The starting design was a 117-residue nanobody (VHH) modelled against strands and loops of a bacterial PemK/MazF family toxin from a type II toxin-antitoxin system. It reached the target with all three complementarity-determining regions (CDRs) and part of its framework. All structures and binding effects described here were predicted by computation rather than measured in a laboratory.

Target sequence: MDKLNFGDIVLLKFPFTDTKTFKKRPALIINDLNDDDVIVCRITSKIYKTPFDVYIDNWEKSGLRLPSVIRVHKLATLEKDMVEIVMGKIHNSLKEKIRTIITKLTD

Starting design: EVQLVESGGGLVQPGGSLTLSCAASGFVDSIDLTAWYRQAPGKKRELVAFINSAGNTNYMDSVKGRFTISRDNAKNSVYLQMNSLRAEDTAVYYCAAFDFVEETDSWGQGTLVTVSS

In silico complex, binder last:
């Protein structure tokens, strides 16, 4: 499995009938753990405005059809082979917002 | 509720070409991304190419420069033009359509491509 980078937008496989938060929808790569696992968070076209949500401007350049938000607090650790498609990347300016939000999760 | 029907598979000699078609019907406006996959006997299914709603495309490394994915919105169809075919391209090719809002996927029945002398 190729290395995944912070900021990659991926589509996850439909892994099980006992479905989880990360069905066939986009997710953001937070960290490749340099083993068989990755940390991701949810992307959705349902626009939430909590302090933990980051709006994706220029969503089409990131490979998305609709305006979307990154739900940074909706984290999961998944096996790397659950990544189906790498569809795009977020703009680098959003990475700093996300880093700030991740720091706040431990407050 | 998207139905997909693949066509265009067949037997072709090495170096030959085929065009696969994926015709979509039903709730086609919901499709966020259409992809071609392939599965050879005894192998895992692998992504070959995708096209998203904005027309952006991507290809697996082994088919870059040989395969082209395209879309005809008037016909609700996605095509895979396969040139310079090799024996290792032999597989059942599947079309898949993904809806990120409803979190669903739809798959066709598959079309067999055999590259053989």
């Amino acid at each position: 499995m190729d290395k995944l980078n912070f900021g990659d937008i991926v589509l996850l496989k439909f892994p099980f009938t006992d479905t989880k938060t990360f069905k066939k929808r986009p997710a953001l790569i937070i960290n490749d753990l340099n083993d068989d696992d990755v940390i991701v968070c949810r992307i959705t076209s349902k626009i939430y405005k909590t302090p933990f949500d980051v709006y994706i401007d220029n969503w089409e350049k990131s490979g998305l059809r609709l305006p979307s938000v990154i739900r940074v607090h909706k984290l999961a650790t998944l096996e790397k082979d659950m990544v189906e498609i790498v569809m795009g990347k977020i703009h680098n300016s959003l990475k700093e917002k996300i880093r700030t939000i991740i720091t706040k999760l431990t407050d | 509720e998207v139905q997909l029907v693949e066509s265009g598979g067949g037997l072709v000699q090495p170096g030959g070409s085929l065009t696969l078609s994926c015709a979509a019907s039903g709730f086609v406006d919901s499709i966020d991304l259409t992809a071609w996959y392939r599965q050879a006997p005894g192998k895992k299914r692998e992504l070959v190419a995708f096209i998203n709603s904005a027309g952006n495309t991507n290809y697996m490394d082994s088919v870059k420069g040989r395969f082209t994915i395209s879309r005809d919105n008037a016909k609700n169809s996605v095509y895979l033009q396969m040139n310079s075919l090799r024996a290792e391209d032999t597989a059942v090719y599947y079309c898949a359509a993904f809806d990120f809002v409803e979190e669903t996927d739809s798959w066709g029945q598959g079309t067999l491509v055999t590259v053989s002398s």

Residues are numbered sequentially along each chain, not by an antibody scheme. Target Arg65 formed a salt bridge with binder Asp32, a backbone hydrogen bond with binder Ser30 and a packing contact with binder Ser53. Binder Leu33, Leu47, Phe50, Phe98 and Phe100 covered a hydrophobic surface made of target Leu11, Pro26, Ile85 and Met87, while framework Tyr37 hydrogen-bonded to target Glu84. In CDR3, Glu103 and Asp105 formed salt bridges with target Arg25 and Lys24, respectively. Each variant was made from, and compared with, the best design up to that point, called the current lead.

The S30R/E103Y variant showed improved predicted binding to the target and became the current lead. In CDR3, Glu103 had lain along target Lys23, Lys24 and Arg25, whereas Tyr103 gave up the salt bridge and settled against target Leu11, Pro26 and Met87. In CDR1, Arg30 lost the backbone hydrogen bond to target Arg65. The binder also shifted, gaining a salt bridge from its Lys44 to target Asp81 and further contact with target Glu84, while its Ser53, Phe98 and Phe100 lost some packing. An aromatic ring on a nonpolar surface may have helped, but neither mutation was tried alone.

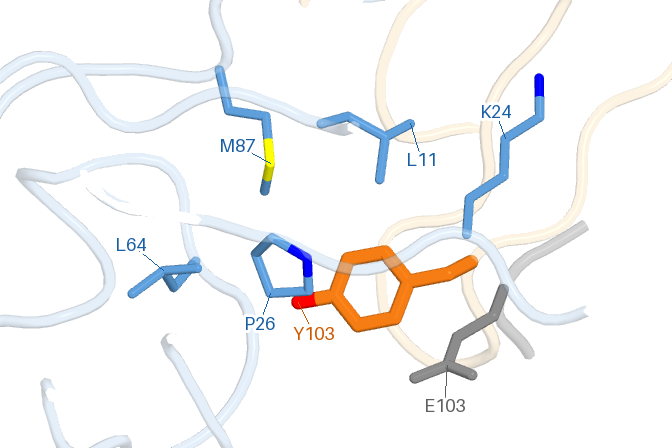
E103Y near target Leu11, Pro26 and Met87, with the earlier binder superposed on the new placement, the old side chain in gray, the new one in orange and target residues in blue. These views use one predicted model apiece and draw its polar contacts as dashes; a bond that most other predictions lack is treated as absent in the text.

When edited by Y59L/F100M, the binder was predicted to bind less strongly. Tyr59 in CDR2 had only grazed target Asp2, while Phe100 in CDR3 had rested on target Met87. The variant could not be placed reliably, so its contacts were unknown. A flexible methionine may have been a poor substitute for a rigid ring, although the loss of Tyr59 could also have mattered.

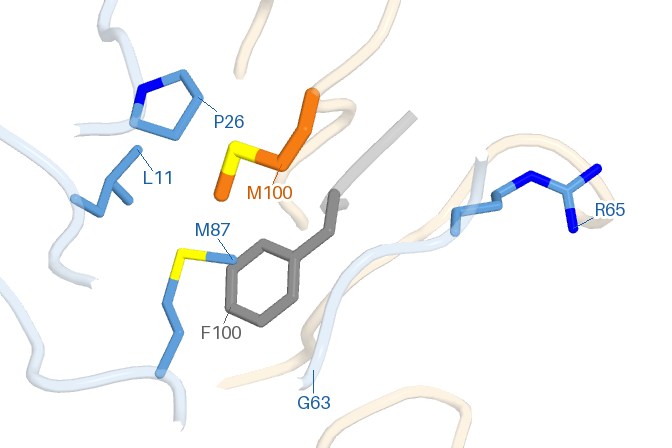
F100M with target Leu11, Pro26, Arg65 and Met87.

D32K/F100H probably impaired binding severely, according to the prediction. Binder Asp32 had paired with target Arg65, and binder Phe100 had touched target Met87. No dependable arrangement emerged for the variant. Lysine would bring a positive charge toward the arginine and histidine a more polar ring toward the methionine, so either could have been responsible.

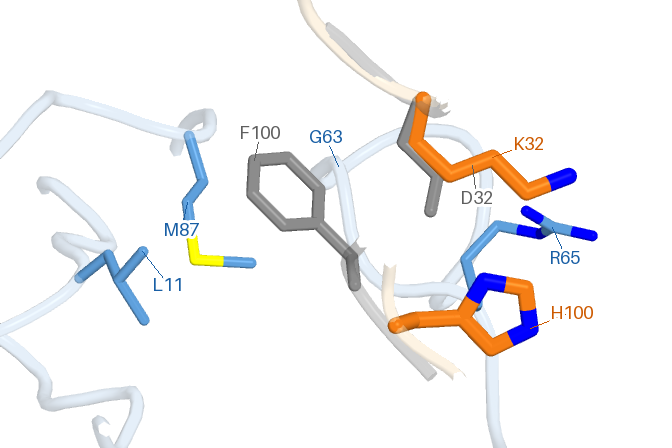
D32K/F100H, overlaid on the earlier design's placement, with target Leu11, Arg65 and Met87.

With F100W/V101W, the modelled complex seemed far more loosely bound. These neighbouring CDR3 residues had contacted target Met87 and Arg65, respectively, but the position of the mutated binder was uncertain. Adjacent tryptophans may have been too bulky for the space between the loop and the target.

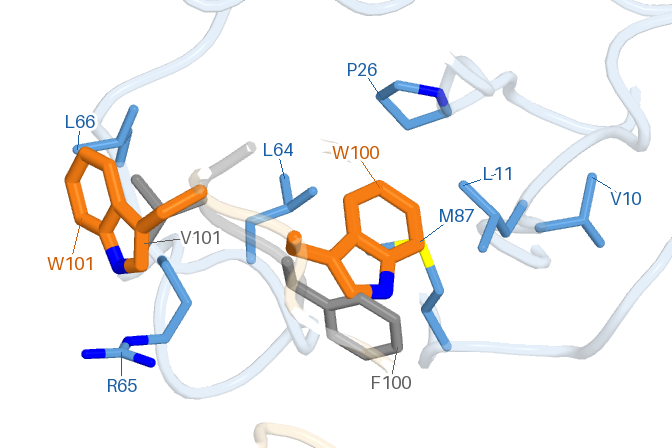
F100W/V101W, overlaid on the earlier design's placement, with target Leu11, Pro26, Arg65 and Met87.

The Y103G/D105S variant showed reduced predicted binding. It removed both the binder ring that had covered target Leu11, Pro26 and Met87 and the carboxylate that had paired with target Lys24. Its structure was too uncertain to interpret, but such small residues were unlikely to replace either interaction, and glycine may also have made CDR3 more flexible.

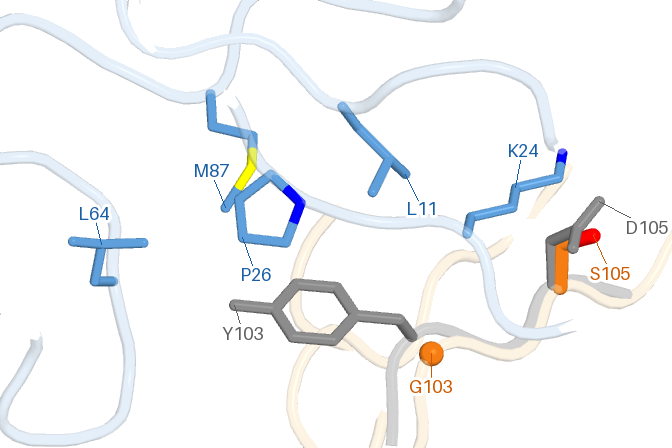
Y103G/D105S, overlaid on the earlier design's placement, with target Leu11, Lys24, Pro26 and Met87.

Once edited by S53H/D105E, the binder was expected to bind more strongly, and this variant became the current lead. In CDR2, Ser53 had been left without a stable partner, whereas His53 lay against target Arg65. Glu105 kept the salt bridge to target Lys24 and also packed against that residue. Longer side chains plausibly improved the reach at both sites, though their effects were not separated. The binder shifted again, bringing its Leu33 and Phe50 onto target Met87 and its Phe100 back onto target Leu11, while the recently gained contacts with target Asp81 and Glu84 disappeared. Binder Tyr103 now lay along target Lys23 and Arg25.

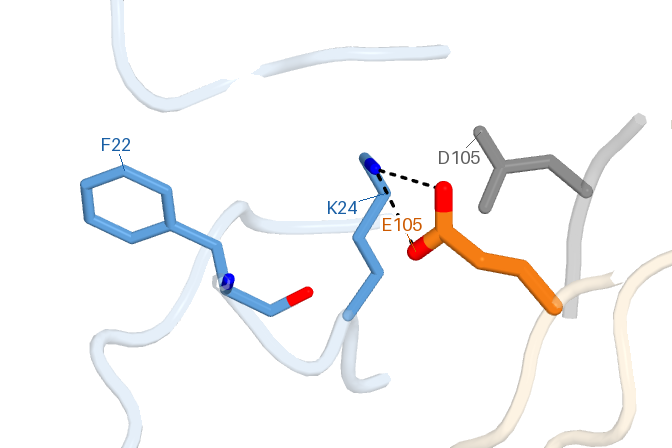
D105E with target Phe22 and Lys24.

V101H/E105Y probably caused a large loss of binding, as computed. Binder Val101 had only brushed target Ser45, Arg65 and Leu66, but binder Glu105 had supplied the countercharge to target Lys24. The variant gave no trustworthy placement. Exchanging that acid for a bulky neutral ring may have been costly, and histidine may have crowded the loop.

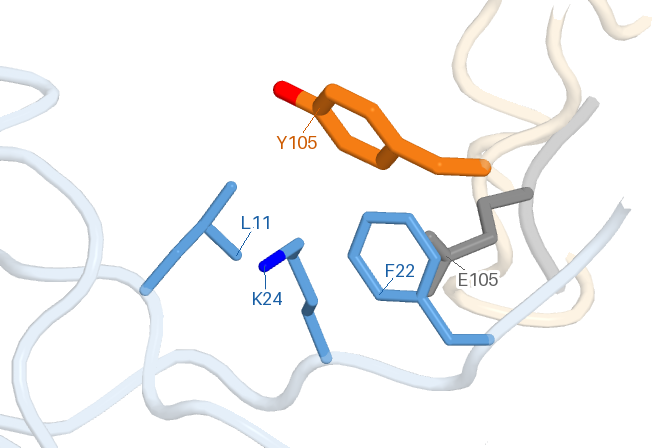
E105Y with target Leu11, Phe22 and Lys24.

With Y103R/E105R, the predicted complex seemed much more loosely bound. The replaced CDR3 residues had faced target Lys23, Lys24 and Arg25, an unbroken run of basic side chains. New contacts could not be assigned with confidence, but repulsion between this stretch and the added arginines was a likely explanation.

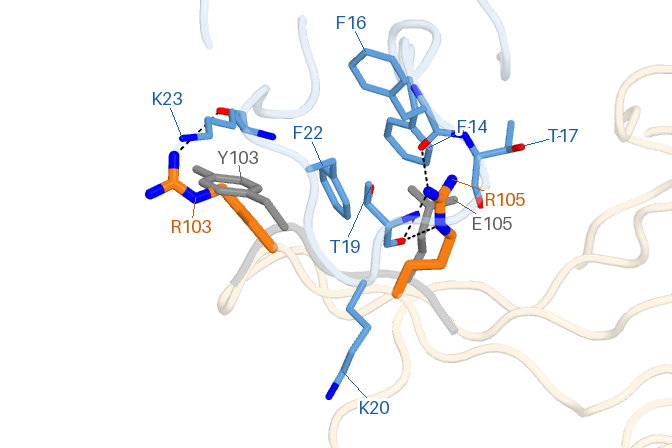
Y103R/E105R with target Phe14, Phe16, Lys20, Phe22 and Lys23.

The H53F/Y103Q variant showed weaker computed binding. Binder Phe53 kept the contact that histidine had made with target Arg65 and extended to target Glu60, Gly63 and Leu64. Binder Gln103 stayed against target Lys23 and Arg25 and added a hydrogen bond to the latter, while binder Leu33 lost touch with target Met87. That hydrophobic loss may have contributed, but the contacts, mostly gains, did not readily explain the result.

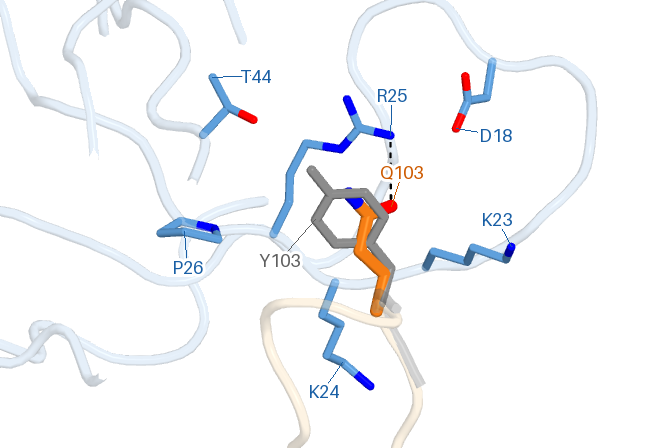
Y103Q with target Lys23, Lys24, Arg25 and Pro26.

When edited by R30N/D32Y, the binder was predicted to bind far less strongly. In CDR1, Arg30 had made only glancing contact with target Arg65, whereas Asp32 had held it in a salt bridge. The variant's binding geometry was unresolved. As in the variant containing D32K, a large decline accompanied removal of the aspartate, which suggested that the charge pair mattered, although a second mutation was present each time.

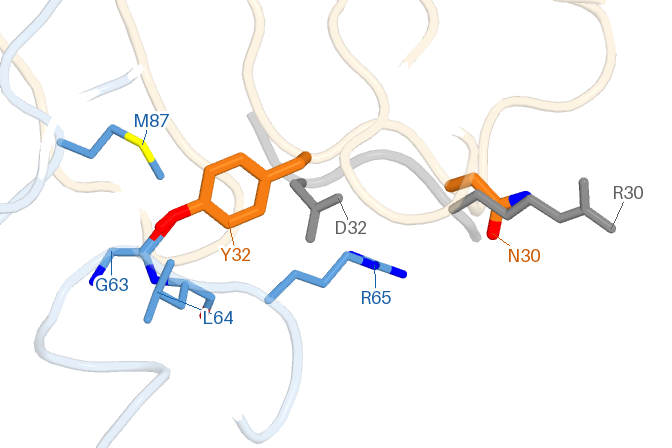
R30N/D32Y with target Gly63, Leu64, Arg65 and Met87.

D29E/H53L probably impaired binding, judging by the model. In CDR1, Glu29 remained at the fringe of target Arg65, like the aspartate before it, and in CDR2, Leu53 took over the histidine's packing against that arginine. Target Arg65 even gained a backbone hydrogen bond with binder Asp32, a salt bridge with binder Asp99 and contact with binder Val101. These changes did not account for the decline.

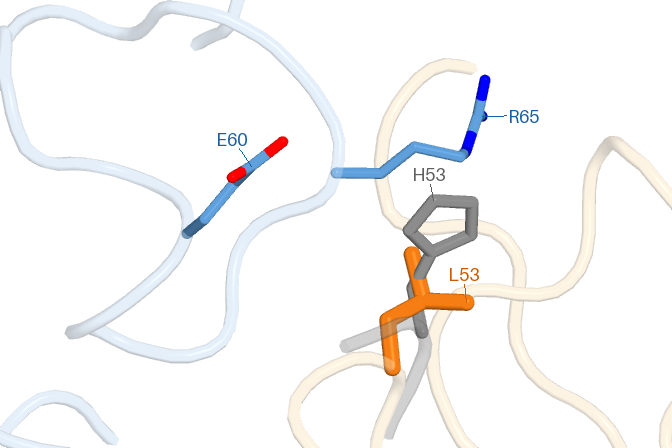
H53L with target Glu60 and Arg65.

With D29W/R30W, the modelled complex seemed more loosely bound. Both original CDR1 residues had lightly touched target Arg65. Trp29 found no lasting partner and Trp30 made only a backbone hydrogen bond to that arginine, which also gained a salt bridge with binder Asp99. The large rings thus appeared to add hydrophobic surface without burying it against the target.

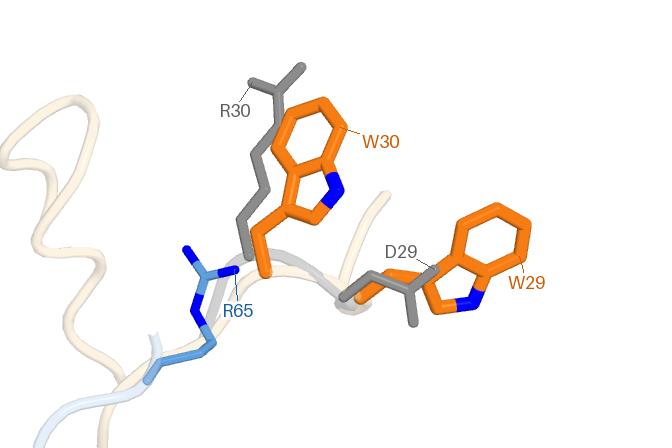
D29W/R30W with target Arg65.

The L33F/A54Y variant showed reduced binding in the prediction. In CDR1, Leu33 had covered target Ile85 and Met87, but Phe33 met target Leu11 instead. In CDR2, Ala54 had scarcely reached target Glu60, whereas Tyr54 lay against target Trp59, Glu60, Gly63 and Leu64 and hydrogen-bonded to the target backbone at Asn58 and Leu64. Binder Tyr37, Leu47 and Asn58 gained packing, but binder Phe98 left target Leu11 and binder Glu105 lost its salt bridge. Disturbance of the existing hydrophobic fit may have outweighed the additions.

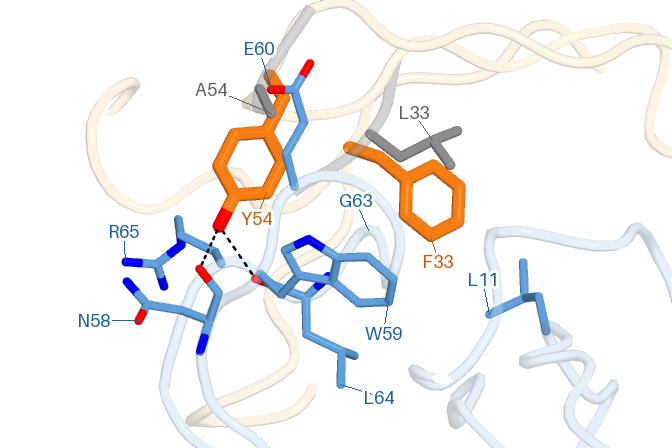
L33F/A54Y with target Leu11, Asn58, Trp59, Glu60 and Leu64.

Edited by I31V/F100L, the binder was expected to bind less strongly. Val31 in CDR1 was as marginal to target Arg65 as isoleucine had been. Binder Phe100 had spanned target Leu11, Pro26 and Met87, and Leu100 no longer reached the proline. This suggested that hydrophobicity alone was insufficient at position 100 and that the breadth of the ring mattered, although an effect of I31V could not be excluded.

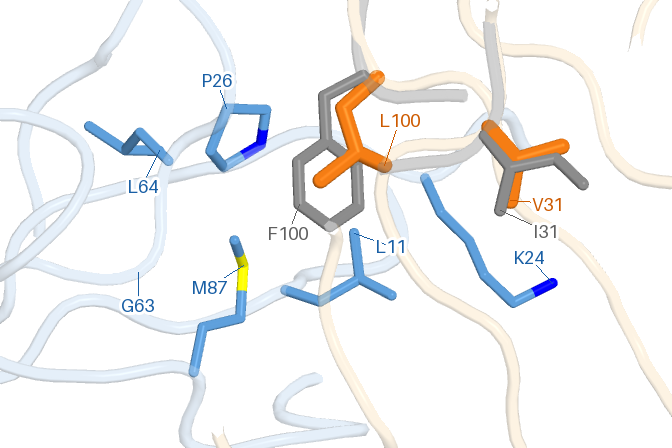
I31V/F100L with target Leu11, Pro26, Leu64 and Met87.

A54N/Y103Q probably weakened binding, according to the calculation. Binder Asn54 turned the alanine's faint contact with target Glu60 into a hydrogen bond to its backbone. Binder Gln103 hydrogen-bonded to target Lys23 and Arg25 but lacked the tyrosine's packing against Arg25, and binder Leu33 again parted from target Met87. Both variants containing Y103Q therefore fared worse despite new hydrogen bonds, perhaps because exposed polar groups gain little by trading water for a protein partner.

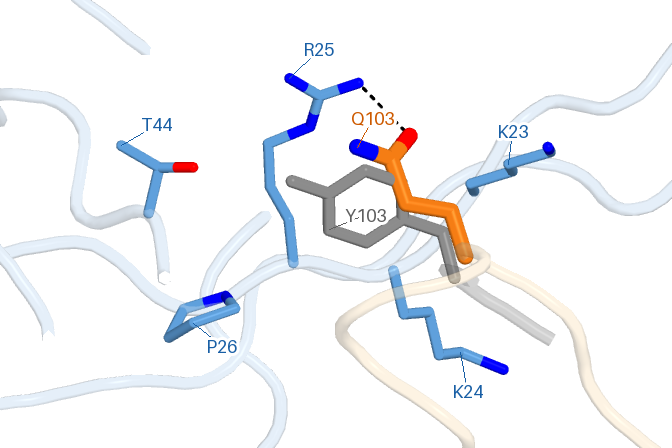
Y103Q with target Lys23, Arg25, Pro26 and Thr44.

With F50L, the predicted complex seemed more tightly bound, and the variant became the current lead. Leu50 in CDR2 sat against target Ile85 and Met87, just as phenylalanine had. Nearby, binder Asn52 gained contact with target Gly63 and a hydrogen bond to the backbone of target Met87, and binder Asn58 reached target Ile85. Binder Phe98 lost target Leu11, and the salt bridge between binder Glu105 and target Lys24 disappeared. Here the gain belonged to a single mutation, and the smaller side chain may have let CDR2 settle closer to the target.

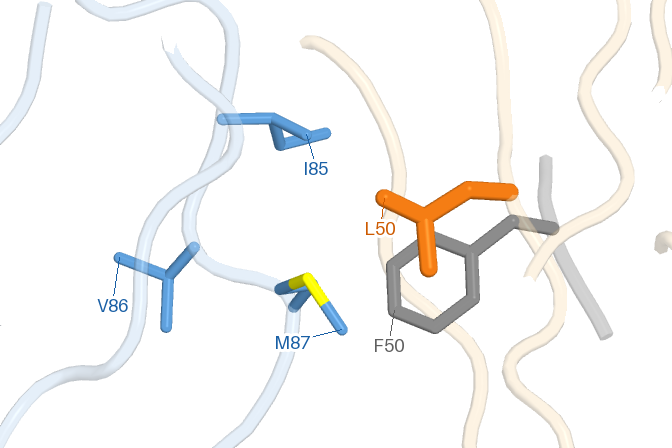
F50L with target Ile85, Val86 and Met87.

When edited by N52L/Y103G, the binder was predicted to hold the target less strongly. Leu52 in CDR2 touched target Gly63 and Met87 but lacked the asparagine's hydrogen bond to the target backbone. Binder Tyr103 had both packed against and hydrogen-bonded to target Lys23 and Arg25, which Gly103 hardly reached. Binder Leu50 also lost target Met87, and binder Phe100 lost target Arg25. The losses at either site could have explained the outcome.

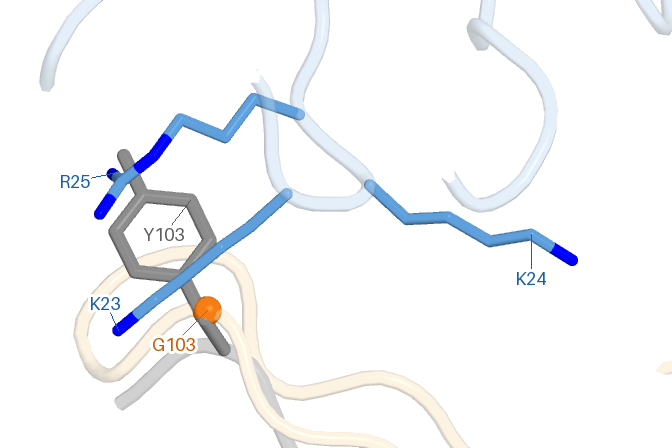
Y103G with target Lys23, Lys24 and Arg25.

Y59F/F100Q probably impaired binding greatly, as modelled. Binder Tyr59 had only skimmed target Ile85, whereas binder Phe100 had nestled among target Leu11, Arg25, Pro26 and Met87. No reliable complex was obtained. A polar amide at this largely nonpolar site seemed a likelier cause than the loss of a peripheral hydroxyl, though the mutations were not separated.

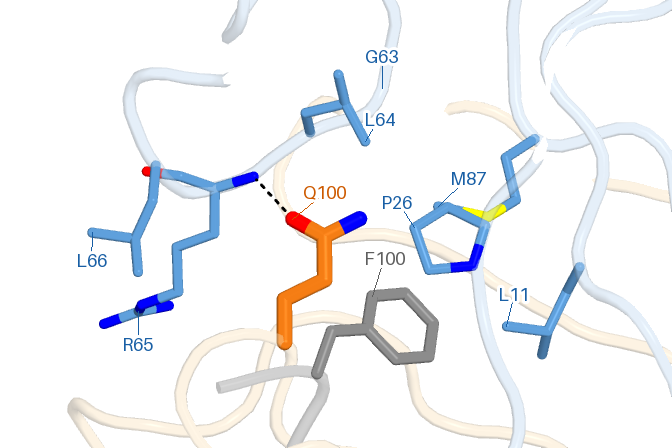
F100Q with target Leu11, Pro26, Arg65 and Met87.

The best design overall was the F50L variant, which carried S30R/F50L/S53H/E103Y/D105E relative to the start. Its predicted binding was far better than that of the starting design, and its interface was modelled with moderate confidence.

Final design: EVQLVESGGGLVQPGGSLTLSCAASGFVDRIDLTAWYRQAPGKKRELVALINHAGNTNYMDSVKGRFTISRDNAKNSVYLQMNSLRAEDTAVYYCAAFDFVEYTESWGQGTLVTVSS

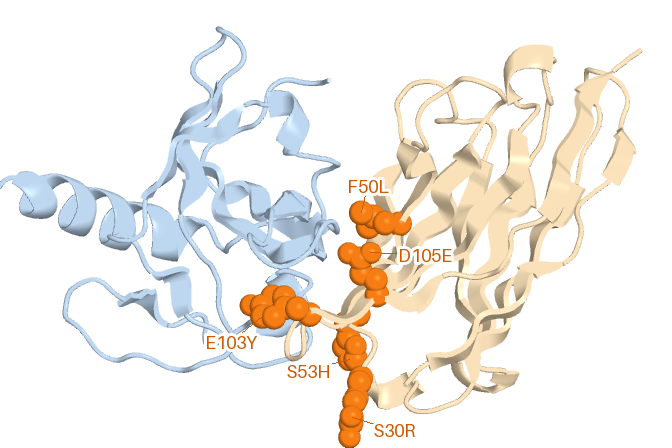
The whole final complex, with the target in pale blue, the binder in pale orange and the side chains that differ from the start as orange spheres.

Taken together, the predictions favored a binder that covered target Leu11, Pro26, Ile85 and Met87 with nonpolar side chains of well-matched size, namely leucines at binder positions 33, 47 and 50 and phenylalanine at 100. Only the preference for leucine over phenylalanine at 50 was isolated, and the other preferences were inferred from contacts and paired mutations. Every variant that replaced Phe100, whether with methionine, histidine, tryptophan, leucine or glutamine, fared worse. Beside this surface, binder Asn52 and Asn58 supplied hydrogen bonds to the target backbone, and binder Tyr37 bonded to target Glu84.

Around target Arg65, the predictions favored aspartate at binder position 32 and histidine at 53. Along target Lys23 to Arg25, where binder Phe98 also packed, they favored tyrosine at 103, which could both pack and hydrogen-bond, and glutamate at 105, which ended up bonded to the backbone of target Lys24 rather than in a salt bridge. They disfavored variants with positive charge at binder positions 32, 103 or 105, adjacent tryptophans in CDR1 or CDR3, or glycine or glutamine in place of Tyr103. Added contacts at the rim did not by themselves signal stronger predicted binding, particularly when packing on target Met87 was lost in exchange.